Substitutions in a nanobody directed at a DUF6504 domain-containing protein

The target was a DUF6504 domain-containing protein from unclassified Dehalococcoidia: MPVEFIGKPIEVKLSEDAAPVPVAFRLGRKEYKVADVLQQWEDHAFGQAIRGHGDWRSGPQRIYYRLRTTEGEVYEVYVEWLATRRQGRRRQEKSKWFAHRRIS

The starting nanobody, numbered sequentially along its chain, was: QVQLQESGGGLVQAGGSLRLSCAASGSNLSIVRADWDRQAPGKQRELVATIGLLGGTKYADSVKGRFTISRDNAKNTVYLQMNSLKPEDTAVYYCNAFALGPSGTITEYWGQGTQVTVSS

In silico complex, binder last:
């Protein structure tokens, strides 16, 4: 199966009785159930020395999940949030989930 | 209601050690990133150390090799082990954390600070 780039917002249901991991997601009109969480990793939009003033903390933060669905497809999804304090921004940051791509 | 509770500050002689703790109260949360900042009187607040969900760490140059950030996921607690303390480490230390809840939302939380004083 060819890799498909998606780049769309999704709704994610997380497990309730353990450390939260995705158990389902909705992409468009289709809901997917997660059979396995194959991998997770972190990414930072800006990497700078910890002494860097504000810039390291100003970019989006992401946690990626590679998921196998109960139908056998493999999707990559991520949650993104802005981990910075800037003049004019609320202290509480909004977070959003996205489907990144389908691997297989 | 989620709260961060810092502890472990105090007065210590130069060369000594302290361990700061930052405990998140609340159920069904995962800390995805936590930071320790500090602010000395008359100075700007500075980032001291950070730890990610999978345990990746970064440190300010001024504390590298002396301080260690760590986490205990079962307790939703983040630690800062501070060794070989110097008078210039005197500051209020703040914990800041981002946590993922069951709703899929990541929320930022702040502690009130704990005083660390290093005497010669």
């Amino acid at each position: 199966m060819p890799v498909e780039f998606i780049g769309k917002p999704i709704e994610v249901k997380l497990s309730e009785d353990a450390a939260p991991v995705p158990v389902a997601f909705r992409l468009g009109r289709k809901e997917y159930k997660v059979a396995d969480v194959l991998q997770q990793w972190e990414d930072h939009a800006f990497g700078q020395a910890i002494r860097g003033h504000g810039d390291w903390r100003s970019g989006p933060q992401r946690i990626y999940y590679r998921l196998r669905t109960t139908e056998g497809e493999v999707y990559e999804v991520y949650v993104e949030w802005l981990a910075t304090r800037r003049q004019g921004r609320r202290r509480q940051e909004k977070s959003k989930w996205f489907a990144h791509r389908r691997i297989s | 209601q989620v709260q961060l509770q810092e502890s472990g500050g105090g007065l210590v002689q130069a060369g000594g050690s302290l361990r700061l703790s930052c405990a998140a109260s609340g159920s069904n949360l995962s800390i995805v990133r936590a930071d320790w900042d500090r602010q000395a009187p008359g100075k700007q607040r500075e980032l001291v150390a950070t730890i990610g969900l999978l345990g990746g760490t970064k440190y300010a140059d001024s504390v590298k090799g002396r301080f260690t950030i760590s986490r205990d996921n079962a307790k939703n607690t983040v630690y800062l082990q501070m060794n070989s303390l110097k008078p210039e480490d005197t500051a209020v230390y703040y914990c800041n954390a981002f946590a993922l809840g069951p709703s899929g939302t990541i929320t930022e939380y702040w502690g009130q600070g704990t005083q660390v004083t290093v005497s010669s």

All structures and binding effects described here were predicted by computation, and none was measured.

For the first mutant, binder isoleucine 106 to tyrosine, the model expected binding to fall sharply. In CDR3, Ile106 had rested against target Val79, Trp81 and Ser95, with a backbone hydrogen bond to Ser95. The mutant could not be placed reliably, perhaps because this site could not accommodate a bulky phenol ring.

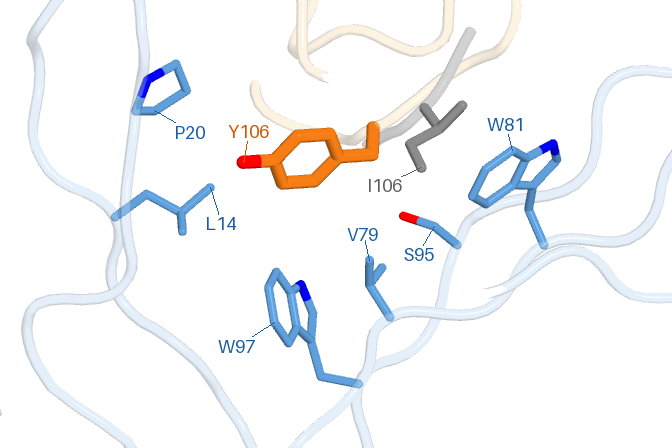
Binder isoleucine 106 (gray) to tyrosine (orange), with target residues including Val79, Trp81 and Ser95 in blue. Only one of the repeated predictions is pictured each time, with dashes for its possible hydrogen bonds; some don't hold up in repeat predictions, and the text doesn't count them.

When binder asparagine 28 to methionine, aspartate 35 to serine and isoleucine 106 to leucine were combined, predicted binding suffered severely. In CDR1, Asn28 had hydrogen-bonded to the backbone of target Glu16, and Asp35 had formed a salt bridge with target Arg57. Neither replacement offered the same chemistry, and leucine altered the branching at 106. No dependable complex emerged, and no single substitution could be blamed.

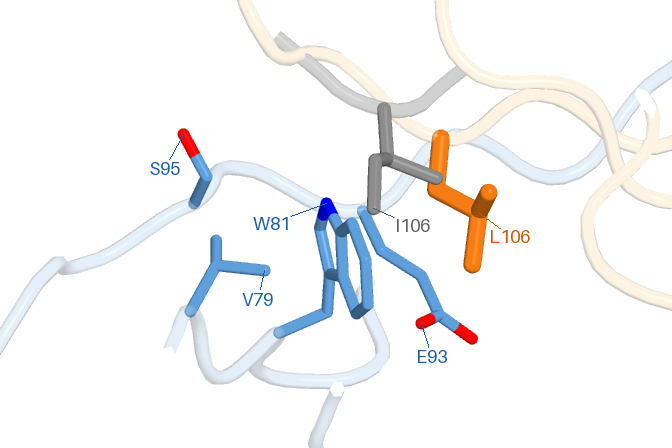
Binder isoleucine 106 to leucine, with target Val79, Trp81, Glu93 and Ser95.

With lysine 58 to histidine in CDR2, the binder likely ranked alongside the reference, still the starting design. Both side chains lay against target Trp56. Histidine added a hydrogen bond to it without evident benefit and was not retained.

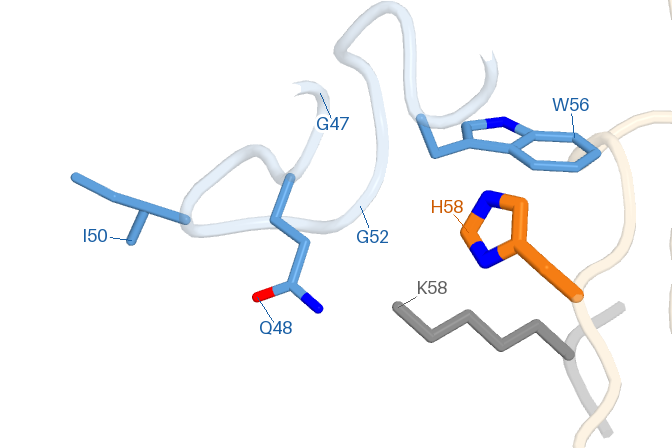
Binder lysine 58 to histidine, near target Ile50 and Trp56.

The next mutant combined binder leucine 54 to arginine, leucine 100 to methionine and glutamate 108 to glycine, and was predicted to bind more weakly than the reference. Leu54 had contacted target Trp41 and made a backbone hydrogen bond to Glu42, whereas arginine met target Gln40. Binder Met100 kept the contact with target Leu14 and added Trp97, while position 108 remained peripheral. The nanobody shifted, gaining contacts through Ser30 but losing others, including its Asp37 salt bridge to target Arg57, which may explain the decline.

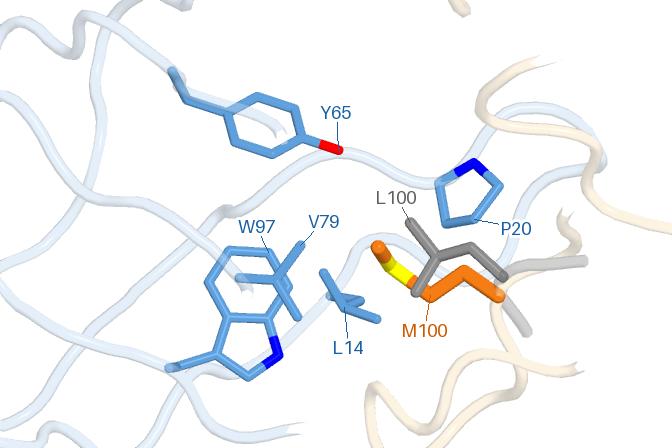
Binder leucine 100 to methionine, near target Leu14 and Trp97.

Taken alone, binder leucine 54 to phenylalanine left the predicted strength of the interaction about the same. The CDR2 ring spread across target Gln40, Trp41 and Glu42, but the backbone hydrogen bond to Glu42 disappeared, possibly offsetting the wider packing. The reference was unchanged.

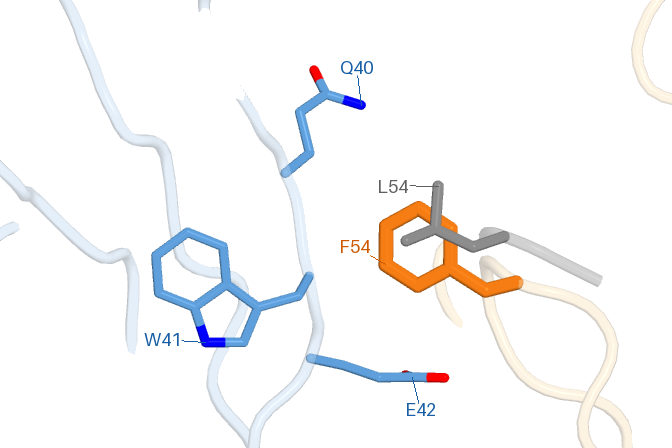
Binder leucine 54 to phenylalanine, with target Gln40, Trp41 and Glu42.

For binder glycine 101 to leucine, the model expected binding to rise, and this mutant became the reference. Both residues only grazed target Leu14 and Pro20, so direct packing did not explain the gain. Neighbouring binder Pro102 now reached target Glu16, suggesting that replacing the flexible glycine had adjusted CDR3.

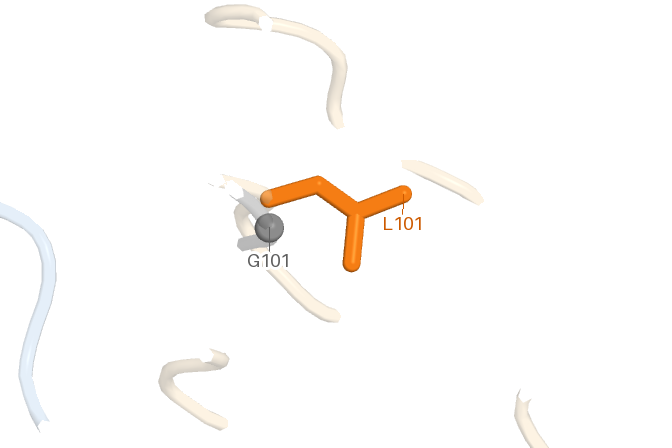
Binder glycine 101 to leucine, with no target residue close enough to be drawn.

On changing binder leucine 100 to alanine, predicted binding suffered greatly. Leu100 had packed against target Leu14, and the mutant had no trustworthy bound arrangement. A methyl group was probably too short to sustain this hydrophobic contact, which the longer methionine had preserved.

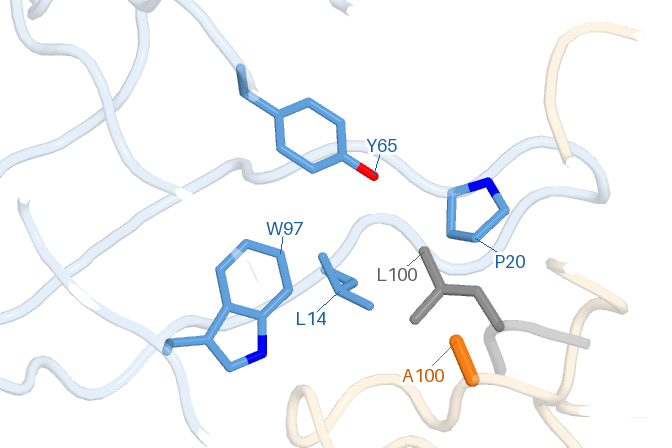
Binder leucine 100 to alanine, with target Leu14, Pro20, Tyr65 and Trp97.

With leucine 54 to phenylalanine, glycine 56 to valine and glycine 104 to alanine, the binder was predicted to rank above the reference, and replaced it. Phe54 again covered target Gln40 to Glu42. Binder Val56 reached target Phe46, where glycine had made no lasting contact, and binder Ala104 added packing against target Leu14 while keeping its backbone hydrogen bond to Trp97. Since phenylalanine alone had been neutral, the small hydrophobic additions plausibly helped, although neither was isolated.

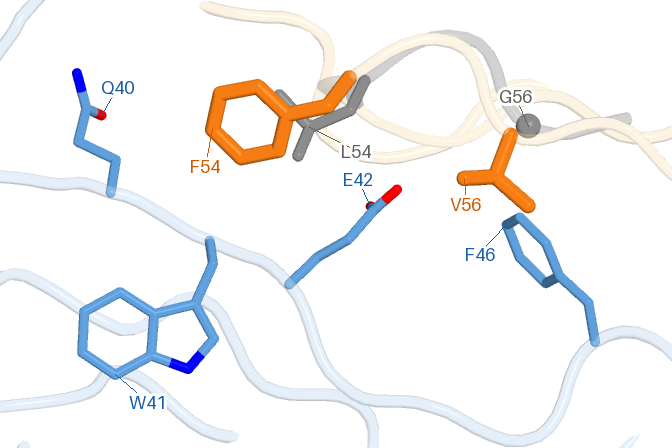
Binder leucine 54 to phenylalanine and glycine 56 to valine, with target Gln40, Trp41, Glu42 and Phe46.

Binder lysine 58 to aspartate gave a mutant computed to bind about as strongly as the reference, and it was not adopted. Lysine had by then settled against target Phe46 and Ile50, whereas aspartate merely brushed Gly47 and Ile50. Neither that packing nor the positive charge appeared essential.

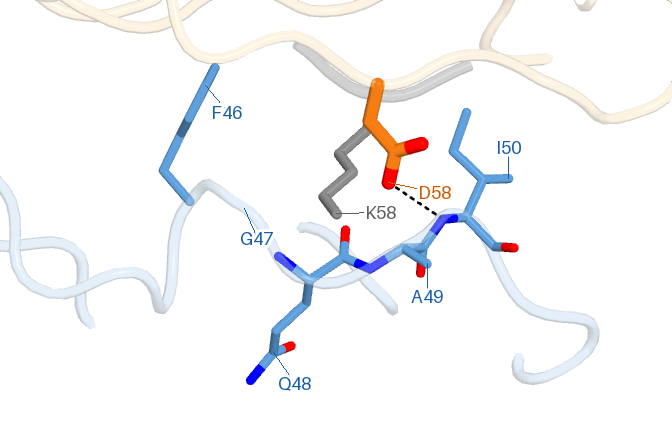
Binder lysine 58 to aspartate, near target Phe46, Gly47 and Ile50.

The effect of binder glycine 52 to serine was to strengthen the modelled interaction, and it was carried forward. This CDR2 glycine had scarcely touched target Glu42 and Phe46, but serine formed a hydrogen bond to Glu42. A small hydroxyl-bearing residue probably suited the nearby carboxylate, outweighing the lost contact between binder Val32 and target Ile63.

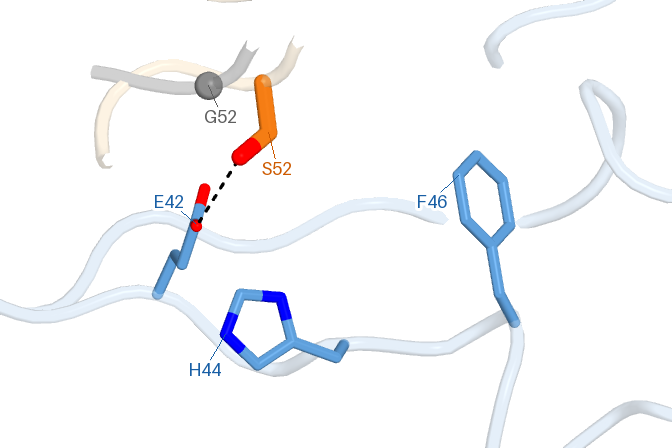
Binder glycine 52 to serine, with target Glu42, His44 and Phe46.

For binder serine 30 to isoleucine in CDR1, the model expected binding to hold. Isoleucine packed against target Ala19 and Pro20, which serine had hardly reached, but the added contact brought no clear advantage and serine was kept.

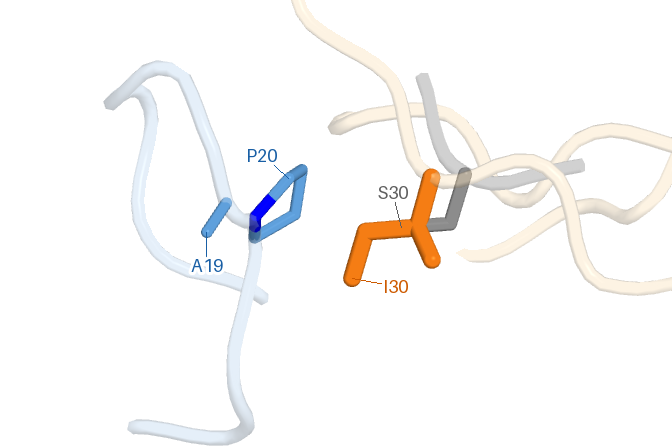
Binder serine 30 to isoleucine, with target Ala19 and Pro20.

When binder asparagine 28 to aspartate, leucine 29 to proline and glycine 55 to tyrosine were introduced together, predicted binding suffered. Asp28 still touched target Ala18 but lost the hydrogen bond to the Glu16 backbone, consistent with removal of the amide donor. Binder Pro29 and Tyr55, like their predecessors, made little or no contact. Despite some new packing elsewhere, binder Leu53 lost its hold on target Glu42 and Ile63, so either loop could have been responsible.

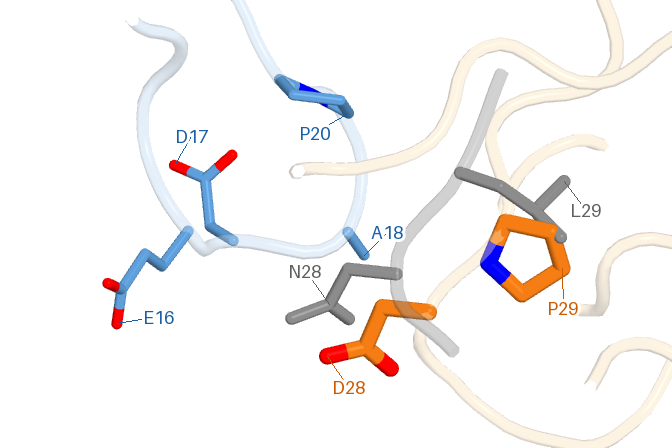
Binder asparagine 28 to aspartate and leucine 29 to proline, with target Glu16, Asp17, Ala18 and Pro20.

With threonine 50 to serine, leucine 101 to phenylalanine and isoleucine 106 to glutamate, the binder was predicted to rank far below the reference. Its placement was too uncertain to assign contacts. Binder Thr50 had lain against target Trp56, and Leu101 had been marginal. A charge beside the hydrophobic target residues Val79 and Trp81 seemed the likeliest cause, though it was not tested separately.

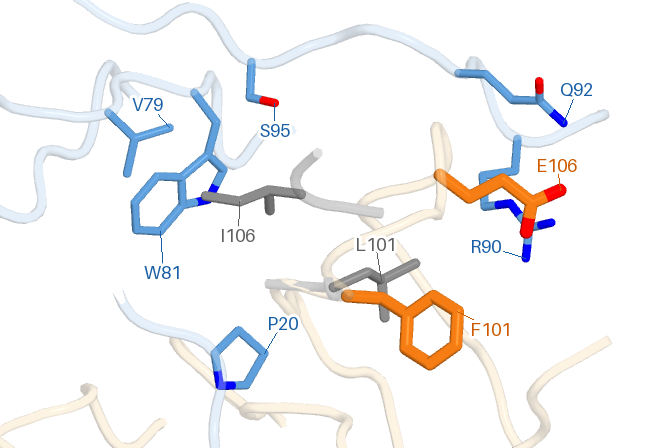
Binder isoleucine 106 to glutamate and leucine 101 to phenylalanine, laid onto the earlier design's pose, near target Pro20, Val79, Trp81 and Ser95.

Binder phenylalanine 54 to asparagine was evaluated next and was expected to bind about as strongly as the reference. Asparagine gave up packing against target Gln40 and Trp41 but restored the backbone hydrogen bond to Glu42. Leucine, phenylalanine and asparagine thus seemed to offer comparable compromises, and Phe54 remained.

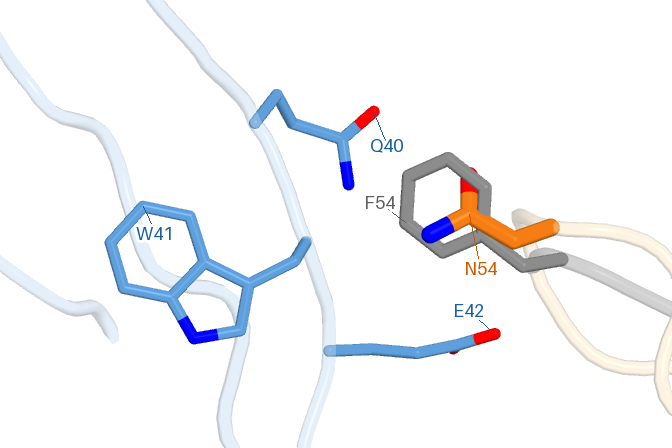
Binder phenylalanine 54 to asparagine, with target Gln40, Trp41 and Glu42.

The consequence of binder serine 30 to tryptophan was a weaker predicted interaction. Like isoleucine, tryptophan covered target Ala19 and Pro20. However, binder Leu53 lost its backbone hydrogen bond to target Glu42, and binder Lys58 and Pro102 parted from target Phe46 and Glu16, respectively. The larger indole may have displaced the nanobody enough to loosen these contacts.

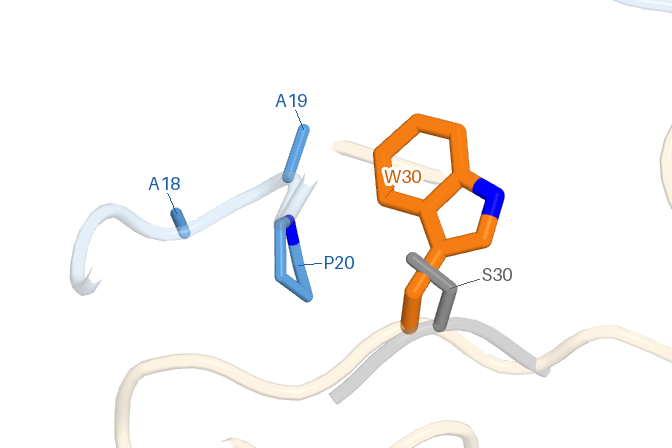
Binder serine 30 to tryptophan, with target Ala18, Ala19 and Pro20.

For binder leucine 29 to methionine, the model expected binding to hold, and the reference stood. Leucine had only skimmed target Pro20, while methionine made a backbone-to-backbone hydrogen bond with target Ala18 that apparently added little.

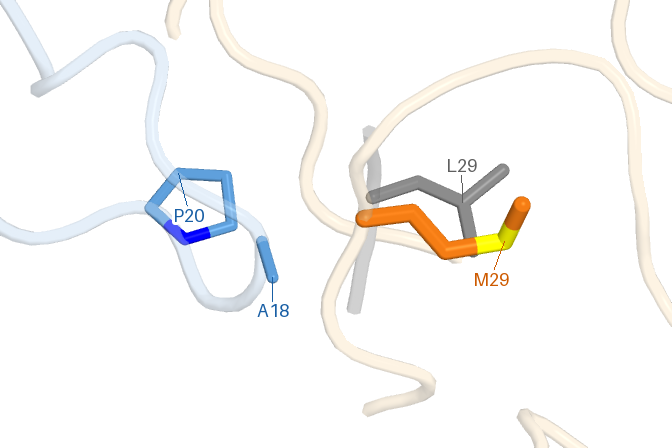
Binder leucine 29 to methionine, with target Ala18 and Pro20.

The best design carried Ser52, Phe54, Val56, Leu101 and Ala104, and was predicted to bind far better than the starting nanobody: QVQLQESGGGLVQAGGSLRLSCAASGSNLSIVRADWDRQAPGKQRELVATISLFGVTKYADSVKGRFTISRDNAKNTVYLQMNSLKPEDTAVYYCNAFALLPSATITEYWGQGTQVTVSS

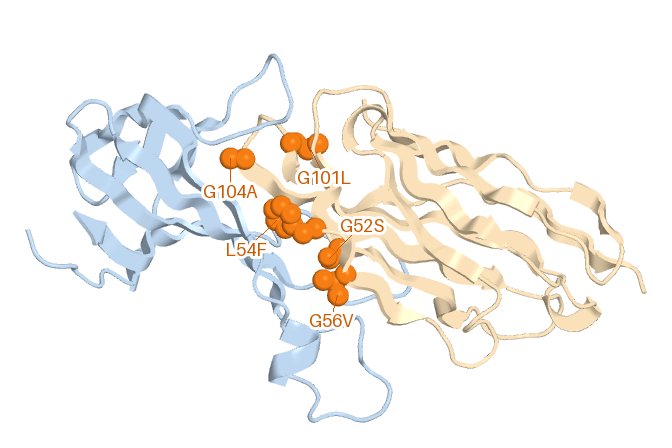
The final complex, with the target pale blue, the binder pale orange and the side chains that differ from the start as orange spheres.

Overall, the predictions favored a hydrophobic CDR3, with binder Ile106 against target Val79 and Trp81 and a long nonpolar residue at 100 against target Leu14. Every severe loss involved one of these positions, and tyrosine at 106 or alanine at 100 sufficed alone. The final model also placed binder Val32 and Phe98 on target Trp81, binder Leu47 and Thr50 on target Trp56, binder Leu53 on target Glu42 and Ile63, and binder Asp37 in salt bridges with target Arg57 and Arg85, although none was varied individually.

Every predicted gain involved replacing a binder glycine: serine at 52 facing target Glu42, leucine at 101, and, as part of a group, valine at 56 (finally against target His44) and alanine at 104 against target Leu14. Binder positions 29, 54 and 58 tolerated the single substitutions tried. The predictions disfavored tryptophan at 30 and, less certainly because they came in combinations, charged residues at 28, 54 and 106. Extra contacts alone did not ensure better predicted binding.